# Nanobody substitutions against a Desulfosarcina adhesin

Target, an adhesin from Desulfosarcina (possibly a single domain): MLTVTGSAAQAVAEYFKTMEVKPVRIFLSQGCGGRQLAMALDEAKPSDAVVETGGFQFIMDRTLLDQAQSVQIDYADMGFRISSSLELAGGCRGCDTTGCCCS

Starting nanobody, numbered sequentially along the chain: QVQLVESGGGLVQAGGSLRLSCAASGSSIRNYHLGWYRQAPGKQREVVATSFSPGVPLYADSVKGRFTISRDNDKNTVDLQMNNLKPEDTADYYCRAERRDSSGEYYDYWGQGTQVTVSS

Co-folded model of the target and the binder:
Amino acid sequence: MLTVTGSAAQAVAEYFKTMEVKPVRIFLSQGCGGRQLAMALDEAKPSDAVVETGGFQFIMDRTLLDQAQSVQIDYADMGFRISSSLELAGGCRGCDTTGCCCS
Amino acid sequence: QVQLVESGGGLVQAGGSLRLSCAASGSSIRNYHLGWYRQAPGKQREVVATSFSPGVPLYADSVKGRFTISRDNDKNTVDLQMNNLKPEDTADYYCRAERRDSSGEYYDYWGQGTQVTVSS
């Protein structure tokens, strides 16, 4: 199940004040330390689960959502957080070859 | 005050890669929303990627899966790794830092830009 908190919906509303409103896709991104859930602007496809909250659409590939079982998008501490049951490799290693950065 | 300086732009052939870097000085970027924006000739400036503090990045549709934003709070930098570049990615690329403090004051800083040209 894909859920979006009220805080996240309000933060998305702030983001779209100066931009054209588009659906927000949750997807697996290829990051420095491996795959991470990320957000992108996109259009809904027949294969997506769609959740409307606060007048905005949030979309996620239905197969990916089934693997994650539950996905929650929250906004806290001035940032978006995505919680799920997916086991993901996390973190960065140092930038000693092409491209990756760490905190 | 935060000062932002972009680097890493240049000429690259389609399908190539570039890594842009934005160095911040004057204050820590730890509590800032950081972003990369671009403006092609004759077009409006558009968002490319946003790095929230903390949290999950958000990408424009046109760069999803090809570009990766990353920040390093210790080095005070935010980078944009651009892979599988296309001629339509040709633009001036700008770094932005923005923050709203607990009193509601808003801070918004831009770099001067770095040019990326992707040839076919």
């Amino acid at each position: 199940m894909l859920t979006v908190t009220g805080s996240a919906a309000q933060a998305v509303a702030e983001y779209f004040k100066t931009m054209e409103v588009k659906p927000v896709r949750i997807f697996l991104s290829q990051g420095c330390g491996g795959r991470q859930l990320a957000m992108a602007l996109d259009e809904a496809k027949p294969s997506d689960a769609v959740v409307e909250t606060g007048g905005f659409q949030f979309i996620m590939d239905r197969t990916l959502l089934d693997q994650a079982q539950s996905v929650q998008i929250d906004y806290a501490d001035m940032g978006f957080r995505i919680s799920s049951s997916l086991e993901l490799a996390g973190g960065c290693r140092g930038c000693d070859t092409t491209g990756c950065c760490c905190s | 005050q935060v000062q932002l300086v972009e680097s890493g732009g240049g000429l690259v052939q389609a399908g190539g890669s570039l890594r842009l870097s934005c160095a911040a000085s004057g204050s820590s970027i730890r509590n800032y929303h950081l972003g990369w924006y671009r403006q092609a000739p004759g077009k409006q400036r558009e968002v490319v990627a946003t790095s929230f503090s903390p949290g999950v990045p958000l990408y424009a549709d046109s760069v999803k899966g090809r570009f990766t934003i990353s920040r390093d709070n210790d080095k005070n930098t935010v980078d944009l790794q651009m892979n599988n570049l296309k001629p339509e990615d040709t633009a001036d690329y700008y770094c932005r830092a923005e923050r709203r403090d607990s009193s509601g004051e808003y801070y918004d800083y831009w770099g001067q830009g770095t040019q990326v040209t992707v040839s076919s």

All structures and binding changes here are computer predictions, not laboratory measurements.

## Round 1: T50V and Y59T

With T50V and Y59T in the nanobody's CDR2 loop, the modelled interaction gets far weaker. T50 only grazes target Y15, whereas Y59 packs against target F27 and makes backbone hydrogen bonds to target M39 and L41. Threonine is too short to replace a tyrosine ring, a plausible cause, but the variant cannot be placed reliably and either substitution could be responsible.

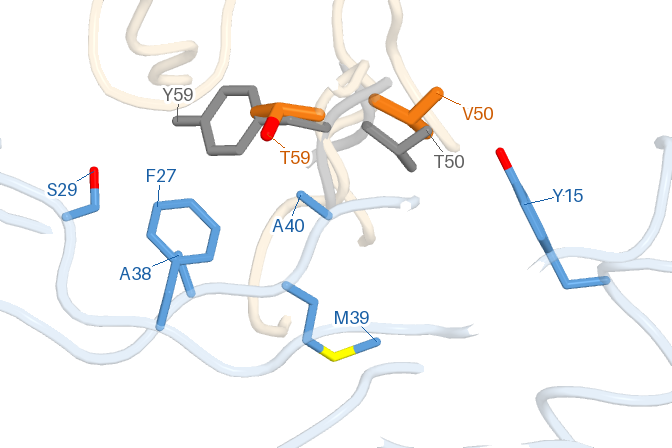
Y59T and T50V near target Y15, F27 and M39, with old side chains gray, new ones orange and target residues blue. Only one of the repeated predictions is pictured each time, with dashes for its possible hydrogen bonds; the text goes by what most predictions agree on, which may be fewer bonds.

## Round 2: F52Y and G55Y

This CDR2 pair is expected to hurt badly. Nanobody F52 packs against target F80, which G55 just brushes. Tyrosine adds a polar hydroxyl at 52 and a whole ring at 55, where there was no side chain. Either might disturb the fit, and no dependable binding geometry emerges to distinguish them.

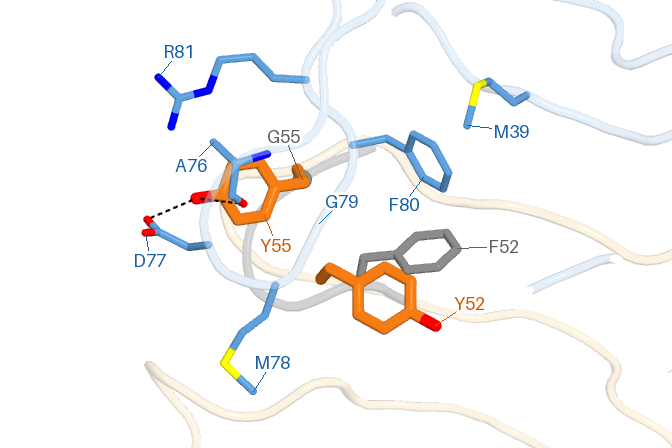
F52Y and G55Y with target M39 and the stretch from A76 to R81.

## Round 3: P57Y and L58F

Placing aromatic rings at CDR2 positions 57 and 58 is expected to reduce affinity sharply. P57 hydrogen-bonds through its backbone to target M39, and L58 nestles against target Y15, M39 and L41. The variant's position on the target is uncertain; added bulk or the loss of proline's rigidity may be the reason.

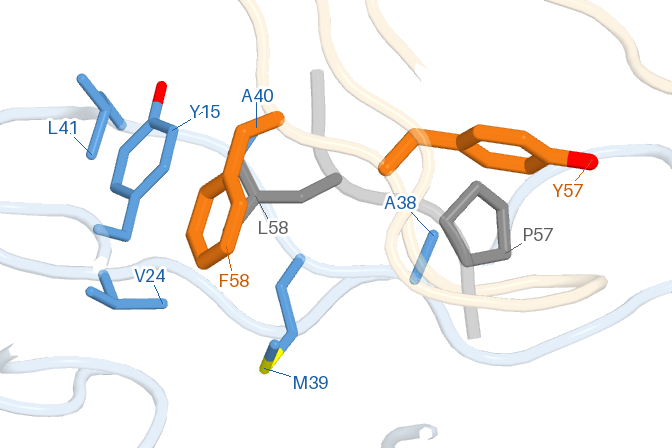
L58F and P57Y among target Y15, V24, M39 and L41.

## Round 4: Y106L

Y106L, in CDR3, makes the modelled interaction weaker. Neither tyrosine nor leucine touches the target consistently here, and the one change elsewhere is added packing of nanobody P57 against target A38. The contacts do not explain the loss, and the starting design remains the running best.

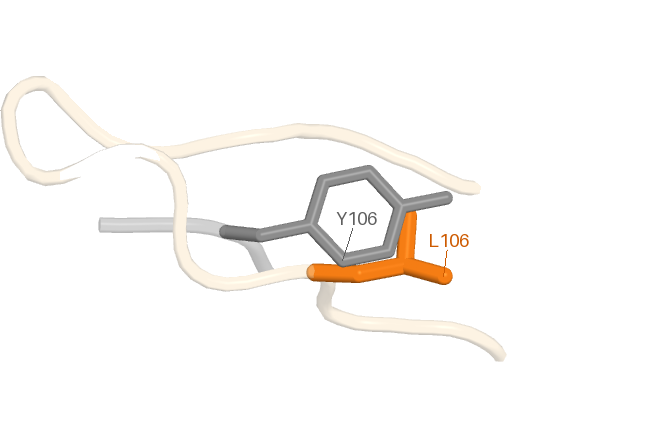
Y106L, with no target residue close enough to be drawn.

## Round 5: P54G and S103Y

P54G in CDR2 and S103Y in CDR3 are together expected to help, and both enter the running best. P54 packs against target D77, while G54 instead makes a backbone hydrogen bond with target M78. Nanobody P57 also gains packing against target A38.

Proline has no backbone NH and restricts the chain's shape, so replacing it may let the loop meet the target's backbone. Position 103 has no lasting contact before or after, which makes P54G the easier explanation, though the pair does not prove it.

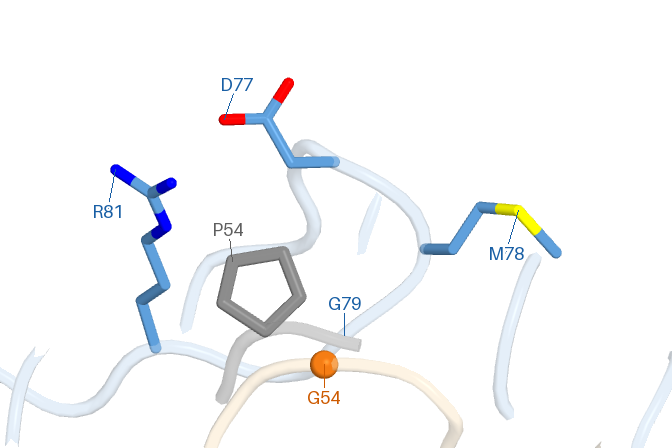
P54G beside target D77, M78, G79 and R81.

## Round 6: F52Y and G55A

The modelled interaction gets much weaker with F52Y and G55A. In the running best, F52 packs against both target Y15 and F80, and G55 lightly touches target G79 and F80. The variant has no reliable placement. Alanine is far smaller than the tyrosine of round 2, so either the hydroxyl at 52 is costly or even a methyl at 55 is too much, or both.

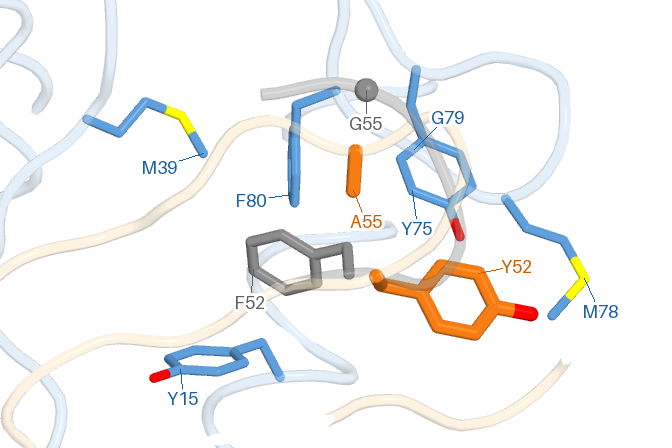
F52Y and G55A laid onto the earlier design's pose, near target Y15, G79 and F80.

## Round 7: S53A and G54A

Alanines at CDR2 positions 53 and 54 are expected to enhance affinity, and both are carried forward. S53 hydrogen-bonds to the backbone of target M78; A53 bonds to it backbone to backbone and also packs against it. Position 54 keeps its backbone bond to the same methionine, and N31 in the nanobody's CDR1 now packs there too.

Methionine's flexible, nonpolar side chain is a natural partner for a methyl group. Better packing around it is a reasonable explanation, although this round cannot divide the credit between the alanines.

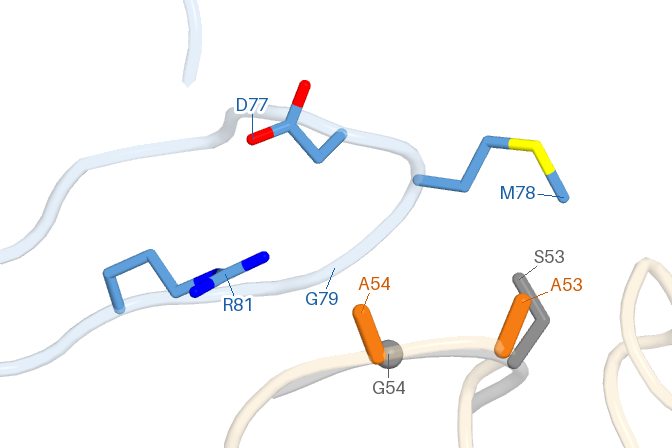
G54A and S53A next to target D77, M78, G79 and R81.

## Round 8: A54G and Y106L

A54G with Y106L leaves the modelled interaction about the same, so neither is kept. Glycine preserves the backbone bond to target M78, and position 106 still has no regular contact. Framework residue D61 loses both its packing and its like-charge proximity to target D42. Y106L's earlier cost is not evident here, and the contacts do not establish why.

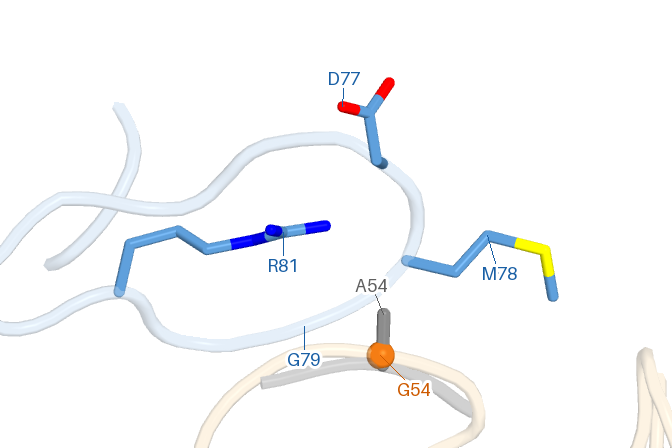
A54G alongside target D77, M78, G79 and R81.

## Round 9: F52Y and Y59Q

Combining F52Y with Y59Q is expected to hurt severely. The substitutions add polarity where F52 meets target Y15 and F80, and remove the ring that Y59 rests on target F27. No trustworthy complex results. F52Y has now appeared in several large losses, but always with another substitution that could account for them.

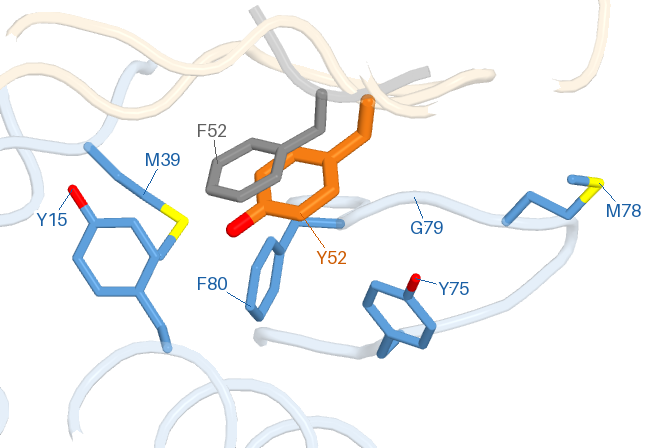
F52Y near target Y15, M39, Y75 and F80.

## Round 10: Y59N

Y59N alone is expected to reduce affinity greatly. Asparagine retains the backbone hydrogen bonds to target M39 and L41 but loses the packing against target F27. Nearby, nanobody V56 loses its packing on target A38 and M39, and P57 on A38.

New contacts do not compensate: nanobody L58 reaches target A40 and R96 hydrogen-bonds to target T18, while R100 comes near the similarly charged target K17. This single substitution suggests that backbone bonds are not enough, and that the ring at 59 helps seat the surrounding segment.

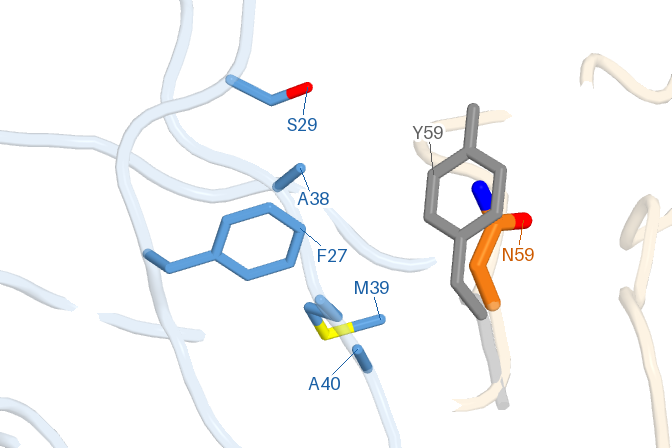
Y59N with target F27, S29, A38, M39 and A40.

## Round 11: F52L and A54L

Leucines at 52 and 54 make the modelled interaction far weaker, with no convincing placement on the target. F52L removes the flat ring lying against target Y15 and F80. A54L adds a branched side chain where the backbone bonds to target M78. Lost aromatic packing and crowding are both possible causes.

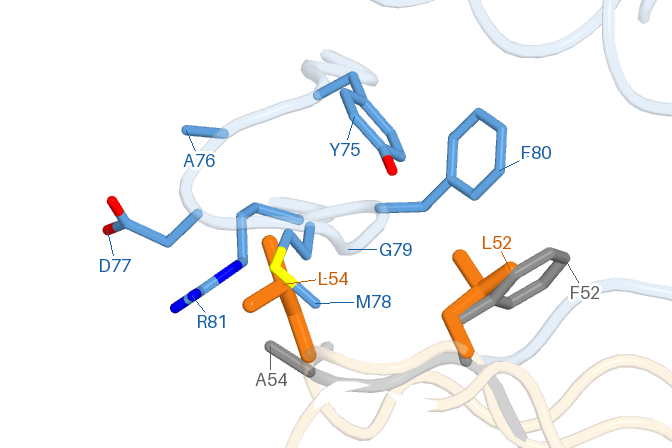
A54L and F52L laid onto the earlier design's pose, beside target Y75 through R81.

## Round 12: T50N

With T50N the modelled interaction gets stronger, and asparagine joins the running best. By this stage T50 already hydrogen-bonds to target Y15; N50 keeps a hydrogen bond and adds packing against that tyrosine. Its flat amide reaches farther than threonine's hydroxyl, which probably suits a partner offering both a polar group and a ring. With no other substitution present, the gain belongs to T50N.

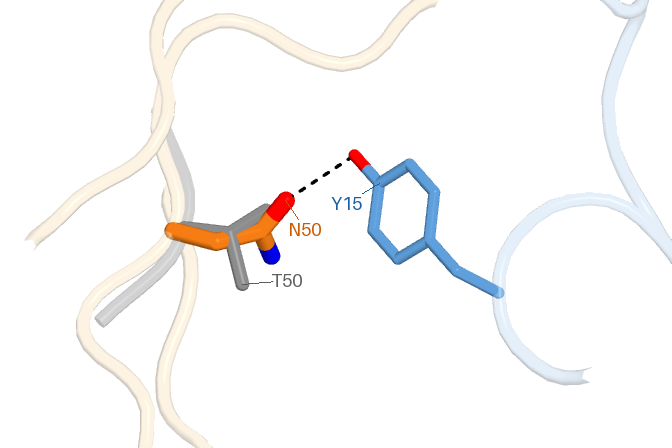
T50N next to target Y15.

## Round 13: N50S and Y59L

N50S and Y59L together are expected to hurt considerably. Serine still hydrogen-bonds to target Y15 but no longer packs against it. Leucine keeps the backbone bonds to target M39 and L41 yet misses target F27, and nanobody V56 and P57 lose contact with target A38. A new hydrogen bond from nanobody H33 to target Y75 does not offset this.

The pattern resembles round 10, suggesting that hydrophobicity alone cannot replace the ring at 59, although N50S may share the blame.

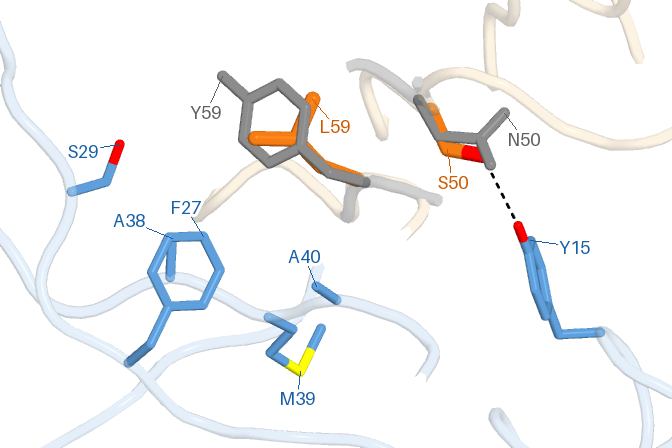
Y59L and N50S near target Y15, F27, A38 and M39.

## Round 14: L58F and R100E

L58F, paired with R100E in CDR3, is expected to reduce affinity. Phenylalanine keeps leucine's contacts with target Y15, M39 and L41 and extends to V24 and A40. Nanobody Y59 also gains packing on target A40, and D61 on target L41. Position 100 has no persistent contact with either charge.

These contacts do not account for the loss. The ring may fit awkwardly, or the charge reversal may act indirectly; either way, more contacts need not mean a better prediction.

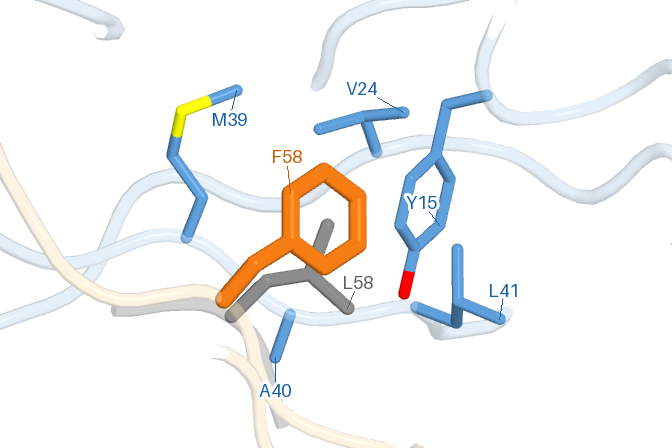
L58F among target Y15, V24, M39, A40 and L41.

## Round 15: V56T and P57F

The modelled interaction gets much weaker with V56T and P57F. V56 packs against target A38, M39, F80 and I82. Threonine, similar in shape but polar, keeps the packing on M39 and I82 and a hydrogen bond to F80's backbone. F57 retains the backbone bond to target M39 but packs on target Q36 instead of A38.

Farther away, nanobody F52 loses target Y15 and Y59 loses target F27, though A54 gains packing on target M78. A hydroxyl in a hydrophobic patch, a ring replacing proline, or both may shift the whole loop.

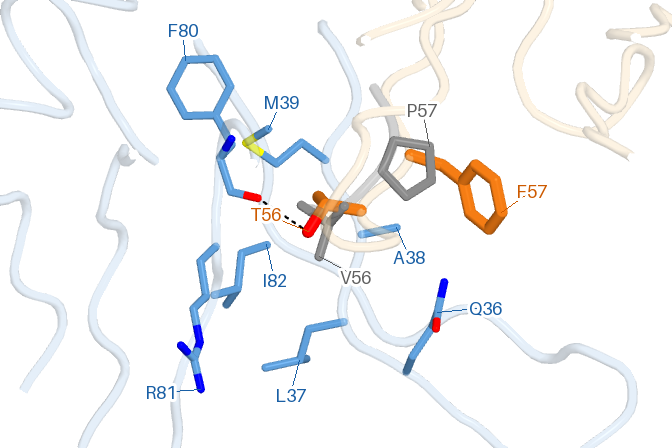
V56T and P57F near target Q36, A38, M39, F80 and I82.

## Round 16: A53Y and Y59M

A53Y with Y59M is expected to reduce affinity steeply. A large ring replaces the methyl that packs against target M78, while a flexible chain replaces the ring on target F27. The variant cannot be positioned with confidence. The result agrees with the other replacements of Y59, but crowding at 53 could also contribute.

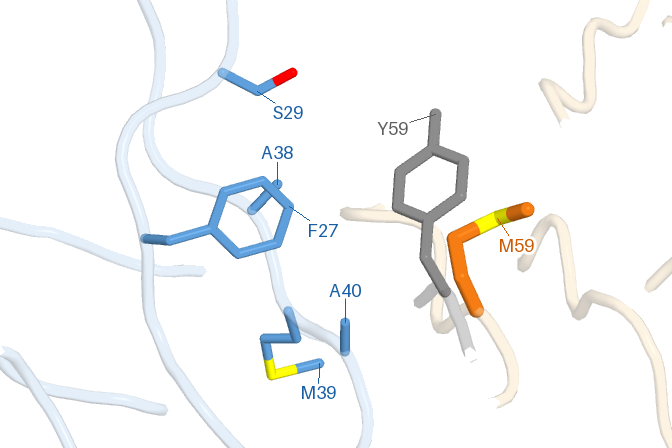
Y59M beside target F27, S29, A38, M39 and A40.

## Round 17: A54L and G55D

A54L and G55D are expected to hurt heavily, again leaving the binding geometry unresolved. A54 bonds to the backbone of target M78, and G55 skims target G79, F80 and R81. Aspartate might seem a good partner for that arginine, but the turn may lack room for larger residues or need a backbone shape that favors glycine.

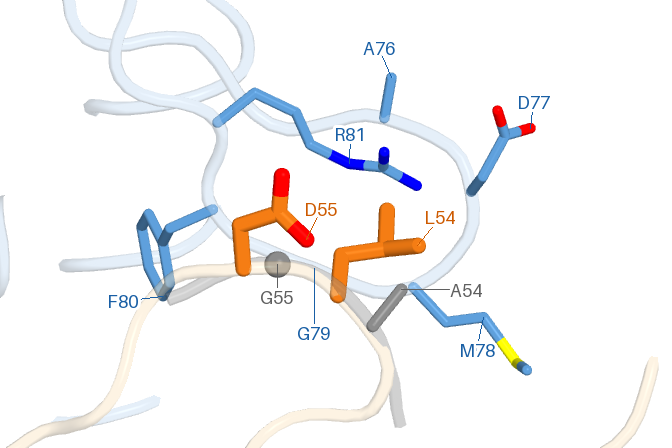
A54L and G55D laid onto the earlier design's pose, along target A76 through R81.

## Round 18: A54G

A54G alone leaves the modelled interaction essentially unchanged, and alanine stays. Both residues make the backbone hydrogen bond to target M78, so the methyl appears dispensable. In hindsight, this points to S53A as the likelier source of the gain in round 7.

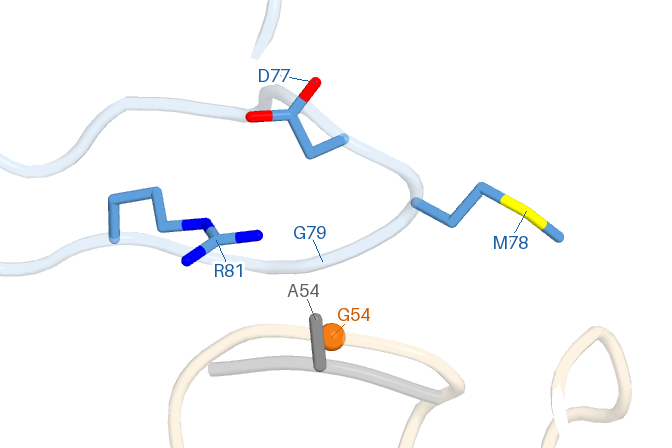
A54G with target D77, M78, G79 and R81.

## The resulting design

The best design overall carries T50N, S53A, P54A and S103Y. Its modelled interaction is far stronger than the starting design's, and its interface is predicted with confidence.

Final sequence: QVQLVESGGGLVQAGGSLRLSCAASGSSIRNYHLGWYRQAPGKQREVVANSFAAGVPLYADSVKGRFTISRDNDKNTVDLQMNNLKPEDTADYYCRAERRDSYGEYYDYWGQGTQVTVSS

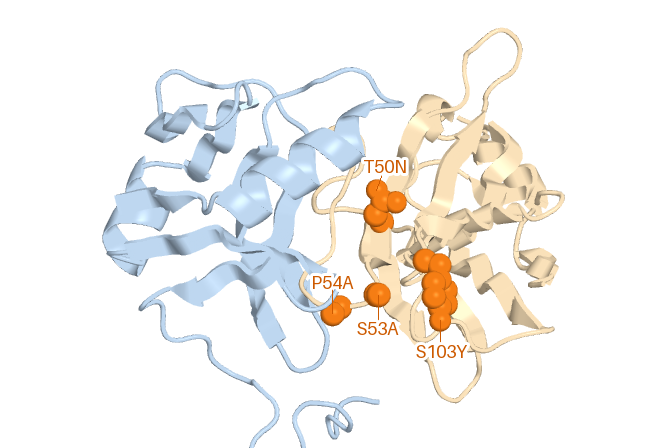
The whole final complex, with the target pale blue, the nanobody pale orange and side chains that differ from the start as orange spheres.

## What this target wants from a binder

The predictions favor an interface carried mainly by CDR2. The backbone of nanobody positions 56, 57 and 59 pairs with target strand residues F80, M39 and L41, while the side chains cover a largely hydrophobic surface. Y59 has the clearest support: its ring packs against target F27, and every variant lacking it is predicted to bind far more weakly.

Around target Y15, the predictions favor asparagine at 50, which both packs and hydrogen-bonds. Beside target M78 they favor small residues: alanine at 53, and alanine or glycine at 54, where a backbone hydrogen bond is available.

They also favor retaining F52 against target Y15 and F80, G55 in the turn, and the compact nonpolar V56, P57 and L58 around target M39, although these positions were changed only in pairs. Nanobody N31 and H33 add packing on target M78. In the framework, V47 touches target M19, D61 bonds to the backbone of target L41, and K64 forms a salt bridge with target D42; none of these was varied. CDR3 makes no steady contact in the final model, and S103Y has no demonstrated benefit of its own.

The changes to avoid, on these predictions, are removing the ring at 59, adding bulk at 53 to 55 or at 57 and 58, and adding polar groups at 52 or 56.